Side-chain swaps in a nanobody against a VRR-NUC domain-containing protein

Our target is a VRR-NUC domain-containing protein: MIRQYLAVRGIESVHVPNGAVLAGDSKARGQQMNTLKGQGLKLGFPDLIAFAPKGQIGFIEVKSESGRVSDDQKACHEWLIVLGHKVSVCRSIEDVAETLEAWGWA

Our starting nanobody, numbered sequentially along its chain, is: EVQLVESGGGVVQPGGSLRLSCAASGFTFSDYLMYWYRQAAGIERELIATISDGGRTFYVDSVKGRFTISRDNSENTMYLQMNSLRAEDTGLYYCARDDRYNYVLKYWGQGTLVTVSS

Predicted structure:
């Protein structure tokens, strides 16, 4: 739904696969997580990368109406913002519309 | 009504220090991610530092090690301690409030001017 709305506005988006399937007991899962982090996994990374004309990109965290931004997500979002990237948390199409206006893409 | 009021700007020589304040009112200050931005003449505003509701801080590389952002939730005030100031730090300094971790910055102060000149 959010990706379809972006597409209608001429904004391509890519879903970032943040989930990992970990197996075994807590020790084995911890070792798998450490391996993934060594390979470049970033905890809390936004769900979508949005692409607009003239080389503009933005990062969108998709949440349900009641969804909370986790501590890992907050840290990652703040890191991206300090690097100069556009980040937003969207819970509805209305949030996406407001985001595009704030980013100057609307 | 949300209000943000910056103070502490002034004229200082290179290598000097200033401490900026951002007094907040009209909202529960302790719940919000807060920002410092600056704007030099003819340039868009640039982010320089953030501080989360839990006190986590981030800095852009150009100020890291020289500037320290902090907050006092009991006084509803955010601070920016600026040390080892350079001519490039000259500009209008703004505080801004996050819209509850949506990162759409709707609330800005009017700014306080910092001039670093020899």
């Amino acid at each position: 739904m959010i990706r379809q709305y972006l597409a209608v506005r001429g904004i391509e988006s890519v879903h970032v696969p943040n989930g990992a399937v970990l197996a075994g007991d807590s020790k084995a899962r911890g070792q798998q997580m450490n391996t993934l982090k060594g390979q470049g996994l970033k905890l809390g990374f936004p769900d979508l990368i949005a692409f607009a004309p003239k080389g503009q990109i933005g990062f969108i965290e998709v949440k349900s109406e009641s969804g909370r931004v986790s501590d890992d997500q907050k840290a990652c979002h703040e890191w991206l913002i300090v690097l100069g990237h556009k980040v937003s948390v969207c819970r509805s199409i209305e949030d996406v519309a407001e985001t595009l206006e704030a980013w100057g893409w609307a | 009504e949300v209000q943000l009021v910056e103070s502490g700007g002034g004229v200082v020589q290179p290598g000097g220090s200033l401490r900026l304040s951002c007094a907040a009112s009209g909202f529960t200050f302790s719940d919000y991610l807060m920002y410092w931005y600056r704007q030099a003449a003819g340039i868009e505003r640039e982010l320089i530092a953030t501080i989360s509701d839990g006190g986590r801080t981030f800095y852009v590389d150009s100020v890291k090690g020289r500037f320290t952002i902090s907050r006092d939730n009991s006084e509803n005030t955010m601070y920016l301690q600026m040390n080892s100031l350079r001519a490039e730090d000259t500009g209008l300094y703004y505080c801004a409030r996050d819209d509850r971790y949506n990162y759409v910055l709707k609330y800005w102060g009017q700014g306080t001017l910092v001039t670093v000149s020899s």

Every structure and outcome here comes from computational prediction, with nothing measured in the lab.

Trial 1. We begin with Arg56→Trp in the binder's CDR2; relative to the starting design, our first template, predicted binding is about unchanged. Arg56 forms a salt bridge with target Glu78 and rests against Lys74 and Ala75 on the same helix. Tryptophan lies across all three and reaches Asp71, while binder Tyr35 gains a hydrogen bond to Glu78. The broader contact may offset the lost charge pair. The template keeps arginine.

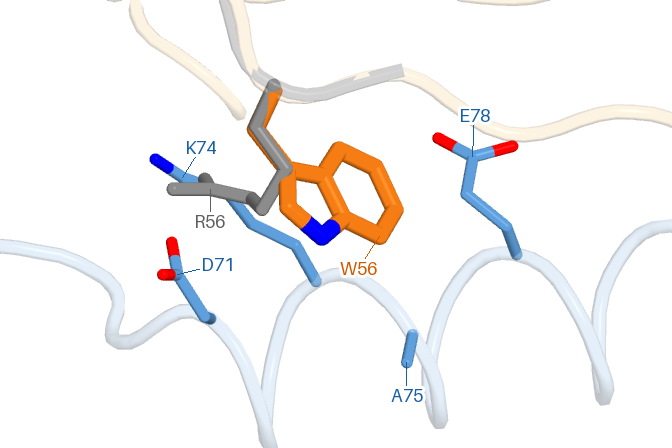
Arg56→Trp by target Asp71, Lys74, Ala75 and Glu78, with the old binder laid onto the new pose, the old side chain gray, the new orange and target residues blue. Here and below, any dashes link polar atoms that lie close in one sampled model; the discussion ignores those that don't recur across predictions.

Trial 2. If we make Ser52→Arg/Tyr59→Phe, both in CDR2, binding is likely to be poorer. In the template, Ser52 only grazes target Glu78, and Tyr59 only grazes target Val82. The variant has no reliable placement on the target, so contacts cannot tell us which swap is responsible. We keep neither.

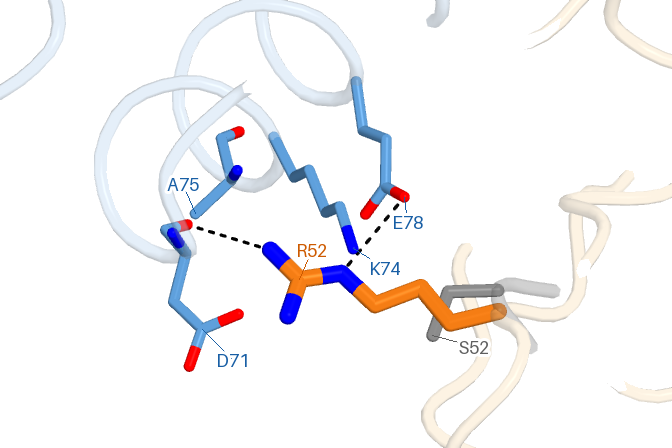
Ser52→Arg near target Asp71, Lys74, Ala75 and Glu78.

Trial 3. Arg56→Tyr likely disfavors complex formation. Tyrosine cannot reproduce the salt bridge to target Glu78, and no dependable pose emerges. Perhaps its ring, smaller than tryptophan's, covers too little of the helix to compensate.

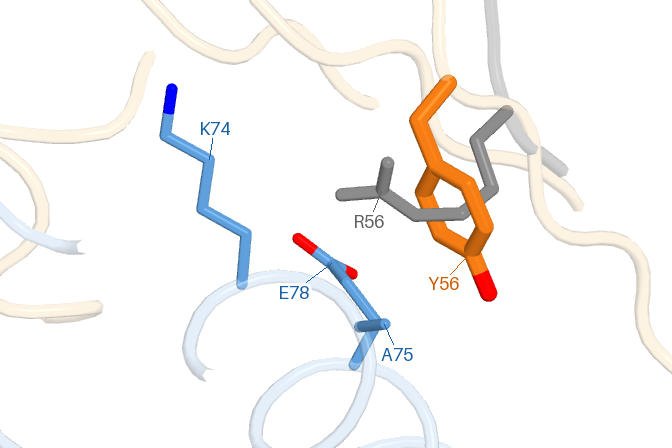
Arg56→Tyr beside target Lys74, Ala75 and Glu78.

Trial 4. Next is Tyr103→Phe in CDR3; against the template, predicted binding deteriorates. Tyr103 sits between a target helix, at His77 and Ile81, and the strand from Val87 to Val89, and it hydrogen-bonds to His77. Phenylalanine lacks only the hydroxyl, which suggests that this bond matters, although the variant's pose is too uncertain to confirm it.

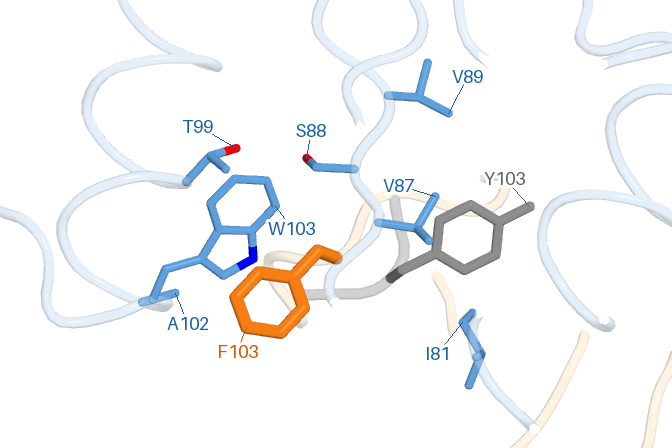
Tyr103→Phe among target Ile81, Val87, Ser88 and Val89.

Trial 5. With Tyr103→Asn, we can expect poorer binding. Asparagine can form hydrogen bonds, but it is probably too short to span the target's helix and strand as tyrosine does. The model cannot place this variant with confidence, and Tyr103 stays.

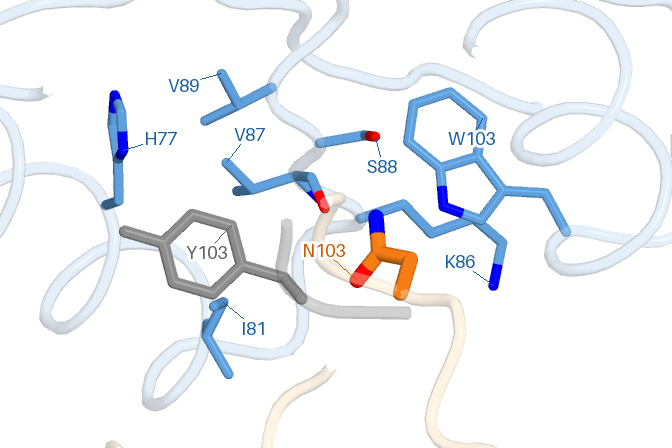
Tyr103→Asn, laid onto the earlier design's pose, near target His77, Ile81, Val87 and Val89.

Trial 6. Arg56→Phe likely works against complex formation. We lose the charge that pairs with target Glu78, and get no trustworthy pose to inspect. As with tyrosine, a single ring seems an inadequate replacement.

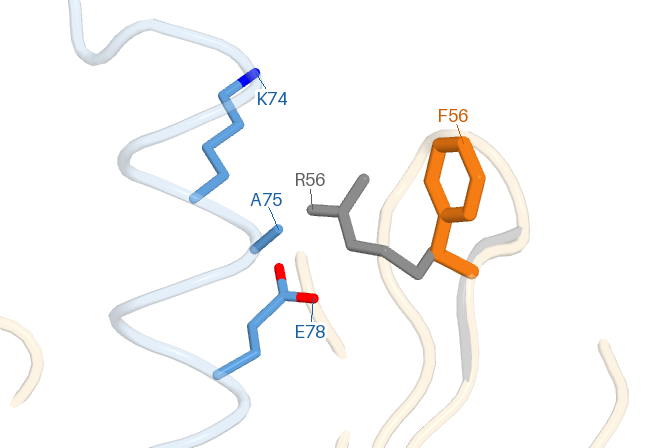
Arg56→Phe, laid onto the earlier design's pose, beside target Lys74, Ala75 and Glu78.

Trial 7. Now take Tyr101→Asp in CDR3; modelled binding declines relative to the template. Tyr101 leans on target Lys74. Aspartate could in principle pair with that lysine, but it gives up the ring and brings negative charge toward target Glu78. Either might hurt, though without a settled pose this is conjecture. The starting design remains our template.

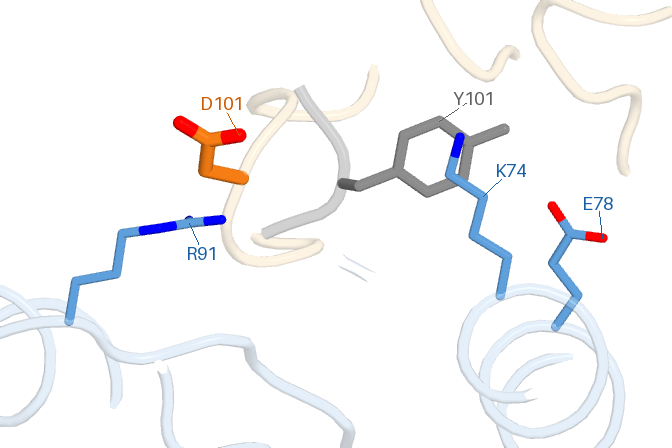
Tyr101→Asp near target Lys74, Glu78 and Arg91.

Trial 8. If we make Phe58→Asn in CDR2, binding is likely to be far better. Phenylalanine presses against Glu78, Trp79 and Val82 on the target helix, whereas asparagine touches only Val82. Meanwhile, binder Arg56 gains a second salt bridge, to target Asp71. One reading is that removing the bulky ring lets the loop settle where its arginine reaches both acids. This variant becomes the template.

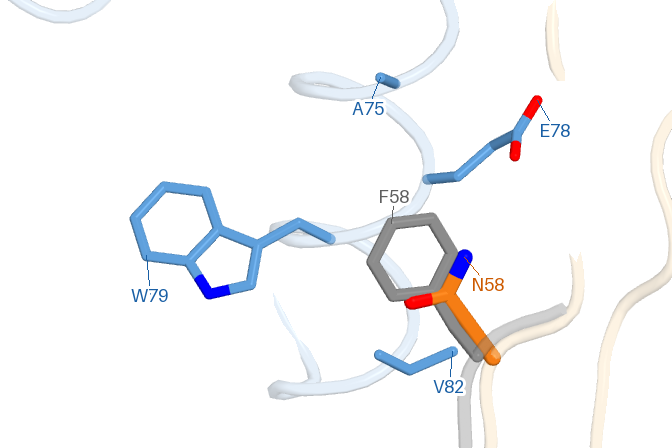
Phe58→Asn beside target Ala75, Glu78, Trp79 and Val82.

Trial 9. Asp53→Gln/Asn58→Phe, both in CDR2, likely disfavors complex formation strongly. Position 53 trades a salt bridge with target Lys74 for a hydrogen bond to Glu78, and the restored phenylalanine meets target Val82, Leu83 and Gly84. The binder shifts, so its framework Leu47 leaves target Ile81 and Val82, and its Arg56 loses Asp71. The previous trial makes Phe58 a suspect, but we cannot separate out the share of Gln53. The template stands.

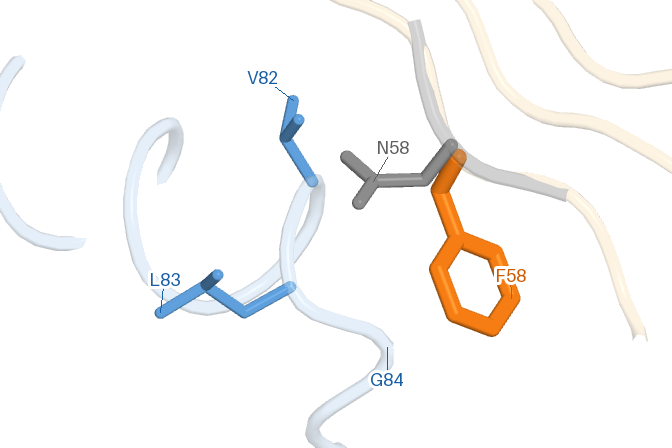
Asn58→Phe, with the old binder laid onto the new pose, near target Val82, Leu83 and Gly84.

Trial 10. We turn to Arg100→Gly in CDR3; relative to the template, predicted binding improves. Neither residue makes a lasting contact with the target. Elsewhere, binder Val104 gains contact with target Ala102, while binder Asp53 and Tyr101 both let go of target Lys74, and Tyr101 loses a hydrogen bond to Glu78. These contacts do not explain the gain, though glycine may let the loop bend more comfortably. We carry Gly100 forward.

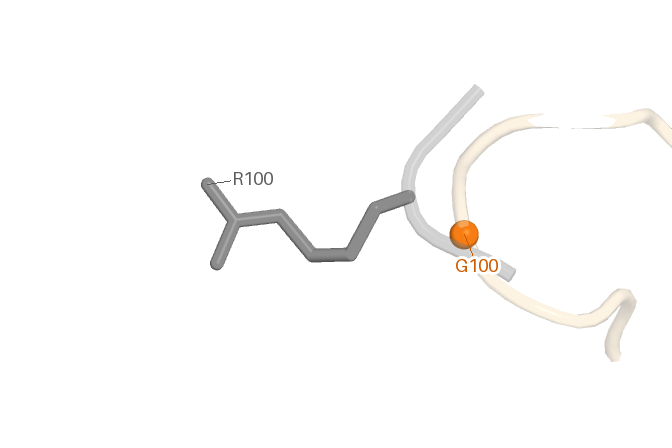
Arg100→Gly, with no target residue close enough to be drawn.

Trial 11. With Ser52→Lys, binding is expected to be far poorer. The small serine just brushes target Glu78, and the lysine variant finds no convincing pose. A positive charge looks attractive beside that glutamate, but a long side chain may crowd the site or repel target Lys74. That would also fit the earlier pair containing Arg52. We keep serine.

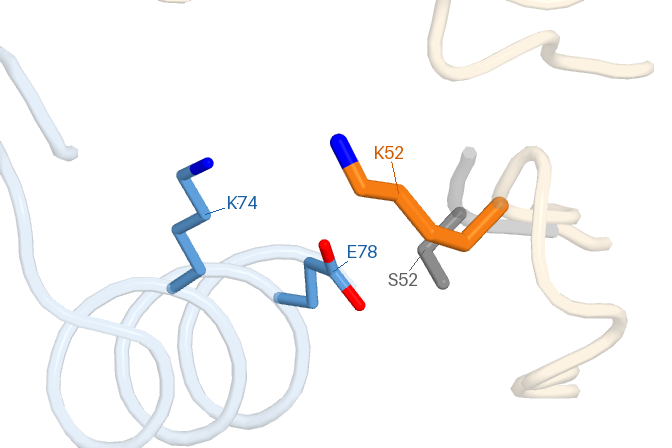
Ser52→Lys near target Lys74 and Glu78.

Trial 12. Arg56→Val likely sets complex formation back a long way. In this template, arginine bridges to target Asp71 and Glu78 and rests on Ala75. Valine holds no stable contact with the target, and a new contact between binder Tyr103 and target Val89 apparently cannot compensate. Position 56 seems to need reach, together with either positive charge or a surface as broad as tryptophan's.

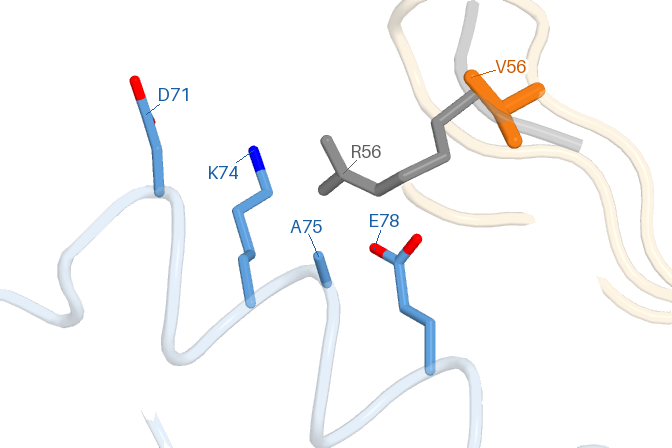
Arg56→Val beside target Asp71, Lys74, Ala75 and Glu78.

Trial 13. Consider Tyr103→Leu; computed binding weakens compared with the template. Leucine still touches target His77 and Val87 and adds Val89, but it loses Ile81 and the hydrogen bond to His77. Binder Asn102 picks up a backbone hydrogen bond to target Ser88 and contact with Asp95, evidently too little to make up the difference. The swaps at 103 together suggest that both ring and hydroxyl count, and the tyrosine stays.

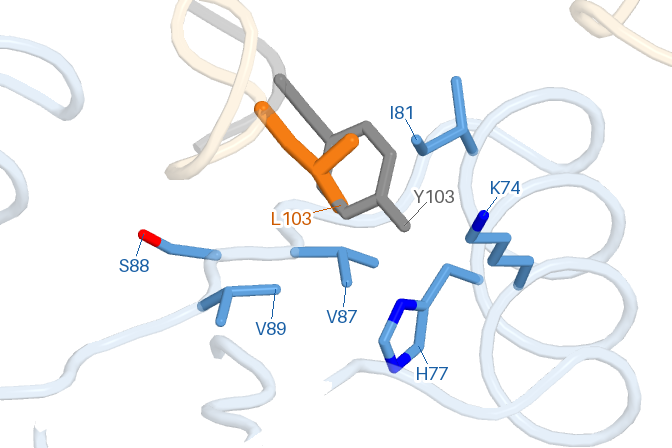
Tyr103→Leu among target His77, Ile81, Val87 and Val89.

Trial 14. If we make Leu33→Ile/Asn102→Pro, binding is likely to be much poorer. Leu33 in CDR1 lies against target Glu78, while Asn102 in CDR3 skims the target's strand and the helix bearing Asp95 and Glu98. The variant cannot be placed reliably. Proline restricts the backbone and removes its amide hydrogen, which could spoil pairing with the strand, but isoleucine's different branching may also contribute. We take neither forward.

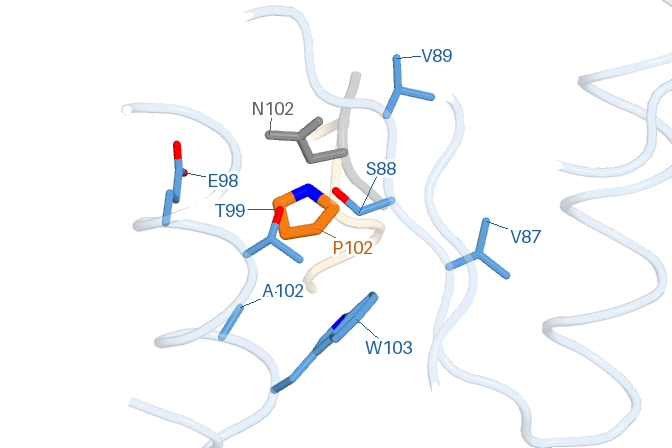
Asn102→Pro near target Val87, Ser88, Val89 and Glu98.

Trial 15. Ser52→Asn/Asn102→Lys likely favors complex formation. Both positions previously made only glancing contact. Asn52 now sits against target Glu78 and hydrogen-bonds to it. Lys102 forms salt bridges with target Asp95 and Glu98, plus a backbone hydrogen bond to Ser88. Its neighbor Tyr101 settles onto target Val89 and Arg91 and hydrogen-bonds to Asp95. Each swap plausibly complements an acidic patch, but they arrive together, so neither gets sole credit. Both enter the template.

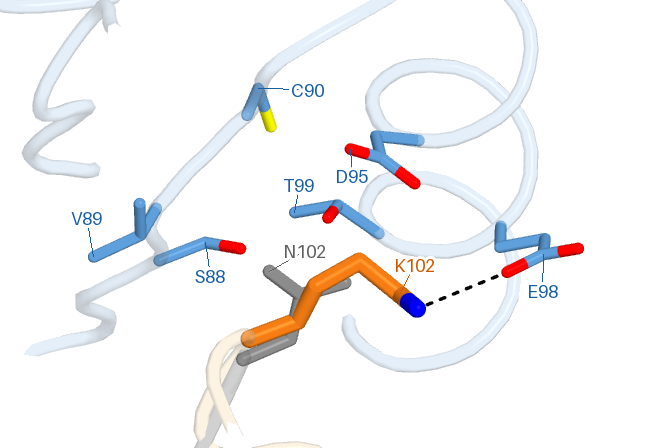
Asn102→Lys near target Ser88, Val89, Asp95 and Glu98.

Trial 16. Here is Val104→Trp in CDR3; against the template, predicted binding deteriorates sharply. Valine rests on target Ala102, whereas tryptophan lies on Glu98 and Thr99 and hydrogen-bonds to Ser88. However, binder Tyr101 abandons target Val89, Arg91 and Asp95 and returns to Lys74, with which binder Asp53 also regains its salt bridge. The large ring seems to win its own contacts at the expense of the loop's overall fit. We keep valine.

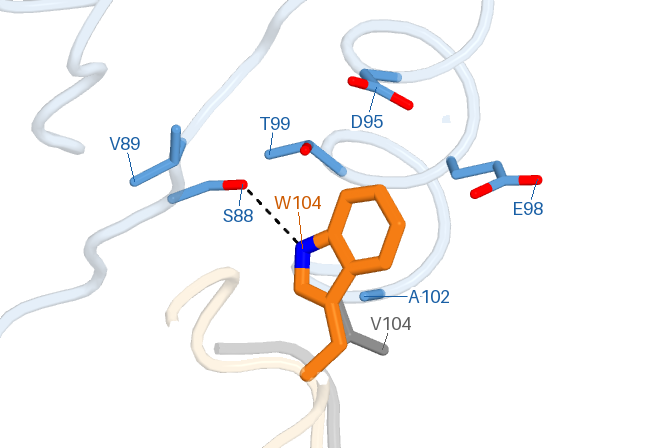
Val104→Trp near target Ser88, Glu98, Thr99 and Ala102.

The best design of the series carries Ser52→Asn/Phe58→Asn/Arg100→Gly/Asn102→Lys and is predicted to bind far better than the start, with a confidently modelled interface. Its sequence is: EVQLVESGGGVVQPGGSLRLSCAASGFTFSDYLMYWYRQAAGIERELIATINDGGRTNYVDSVKGRFTISRDNSENTMYLQMNSLRAEDTGLYYCARDDGYKYVLKYWGQGTLVTVSS

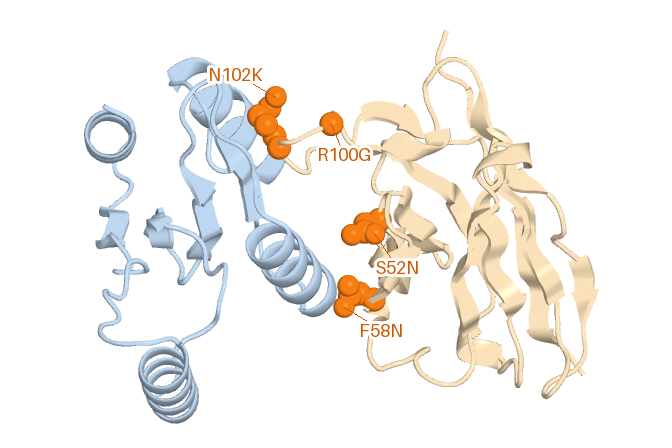
The whole final complex, with the target pale blue, the binder pale orange and the side chains that differ from the start as orange spheres.

So what does this target want from a binder? Along its helix from Asp71 to Val82, the predictions favor an arginine at binder position 56 to bridge Asp71 and Glu78, with compact, polar asparagines at 52 and 58. Binder Leu33 packs against target Glu78, and Leu47 covers the hydrophobic Ile81 and Val82.

In CDR3, they favor tyrosine at 103, its ring between helix and strand and its hydrogen bond directed to target His77. Around it belong Tyr101, a modest valine at 104, glycine at 100, and a lysine at 102 facing target Asp95 and Glu98, although Lys102 and Asn52 are supported only as a pair.

The predictions argue against long basic side chains at 52, valine or a single ring at 56, phenylalanine at 58, aspartate at 101, giving up the tyrosine at 103, tryptophan at 104 and, less certainly, proline at 102. They also favor judging each side chain by what happens to its neighbors, since extra contacts at one position can accompany a poorer fit overall.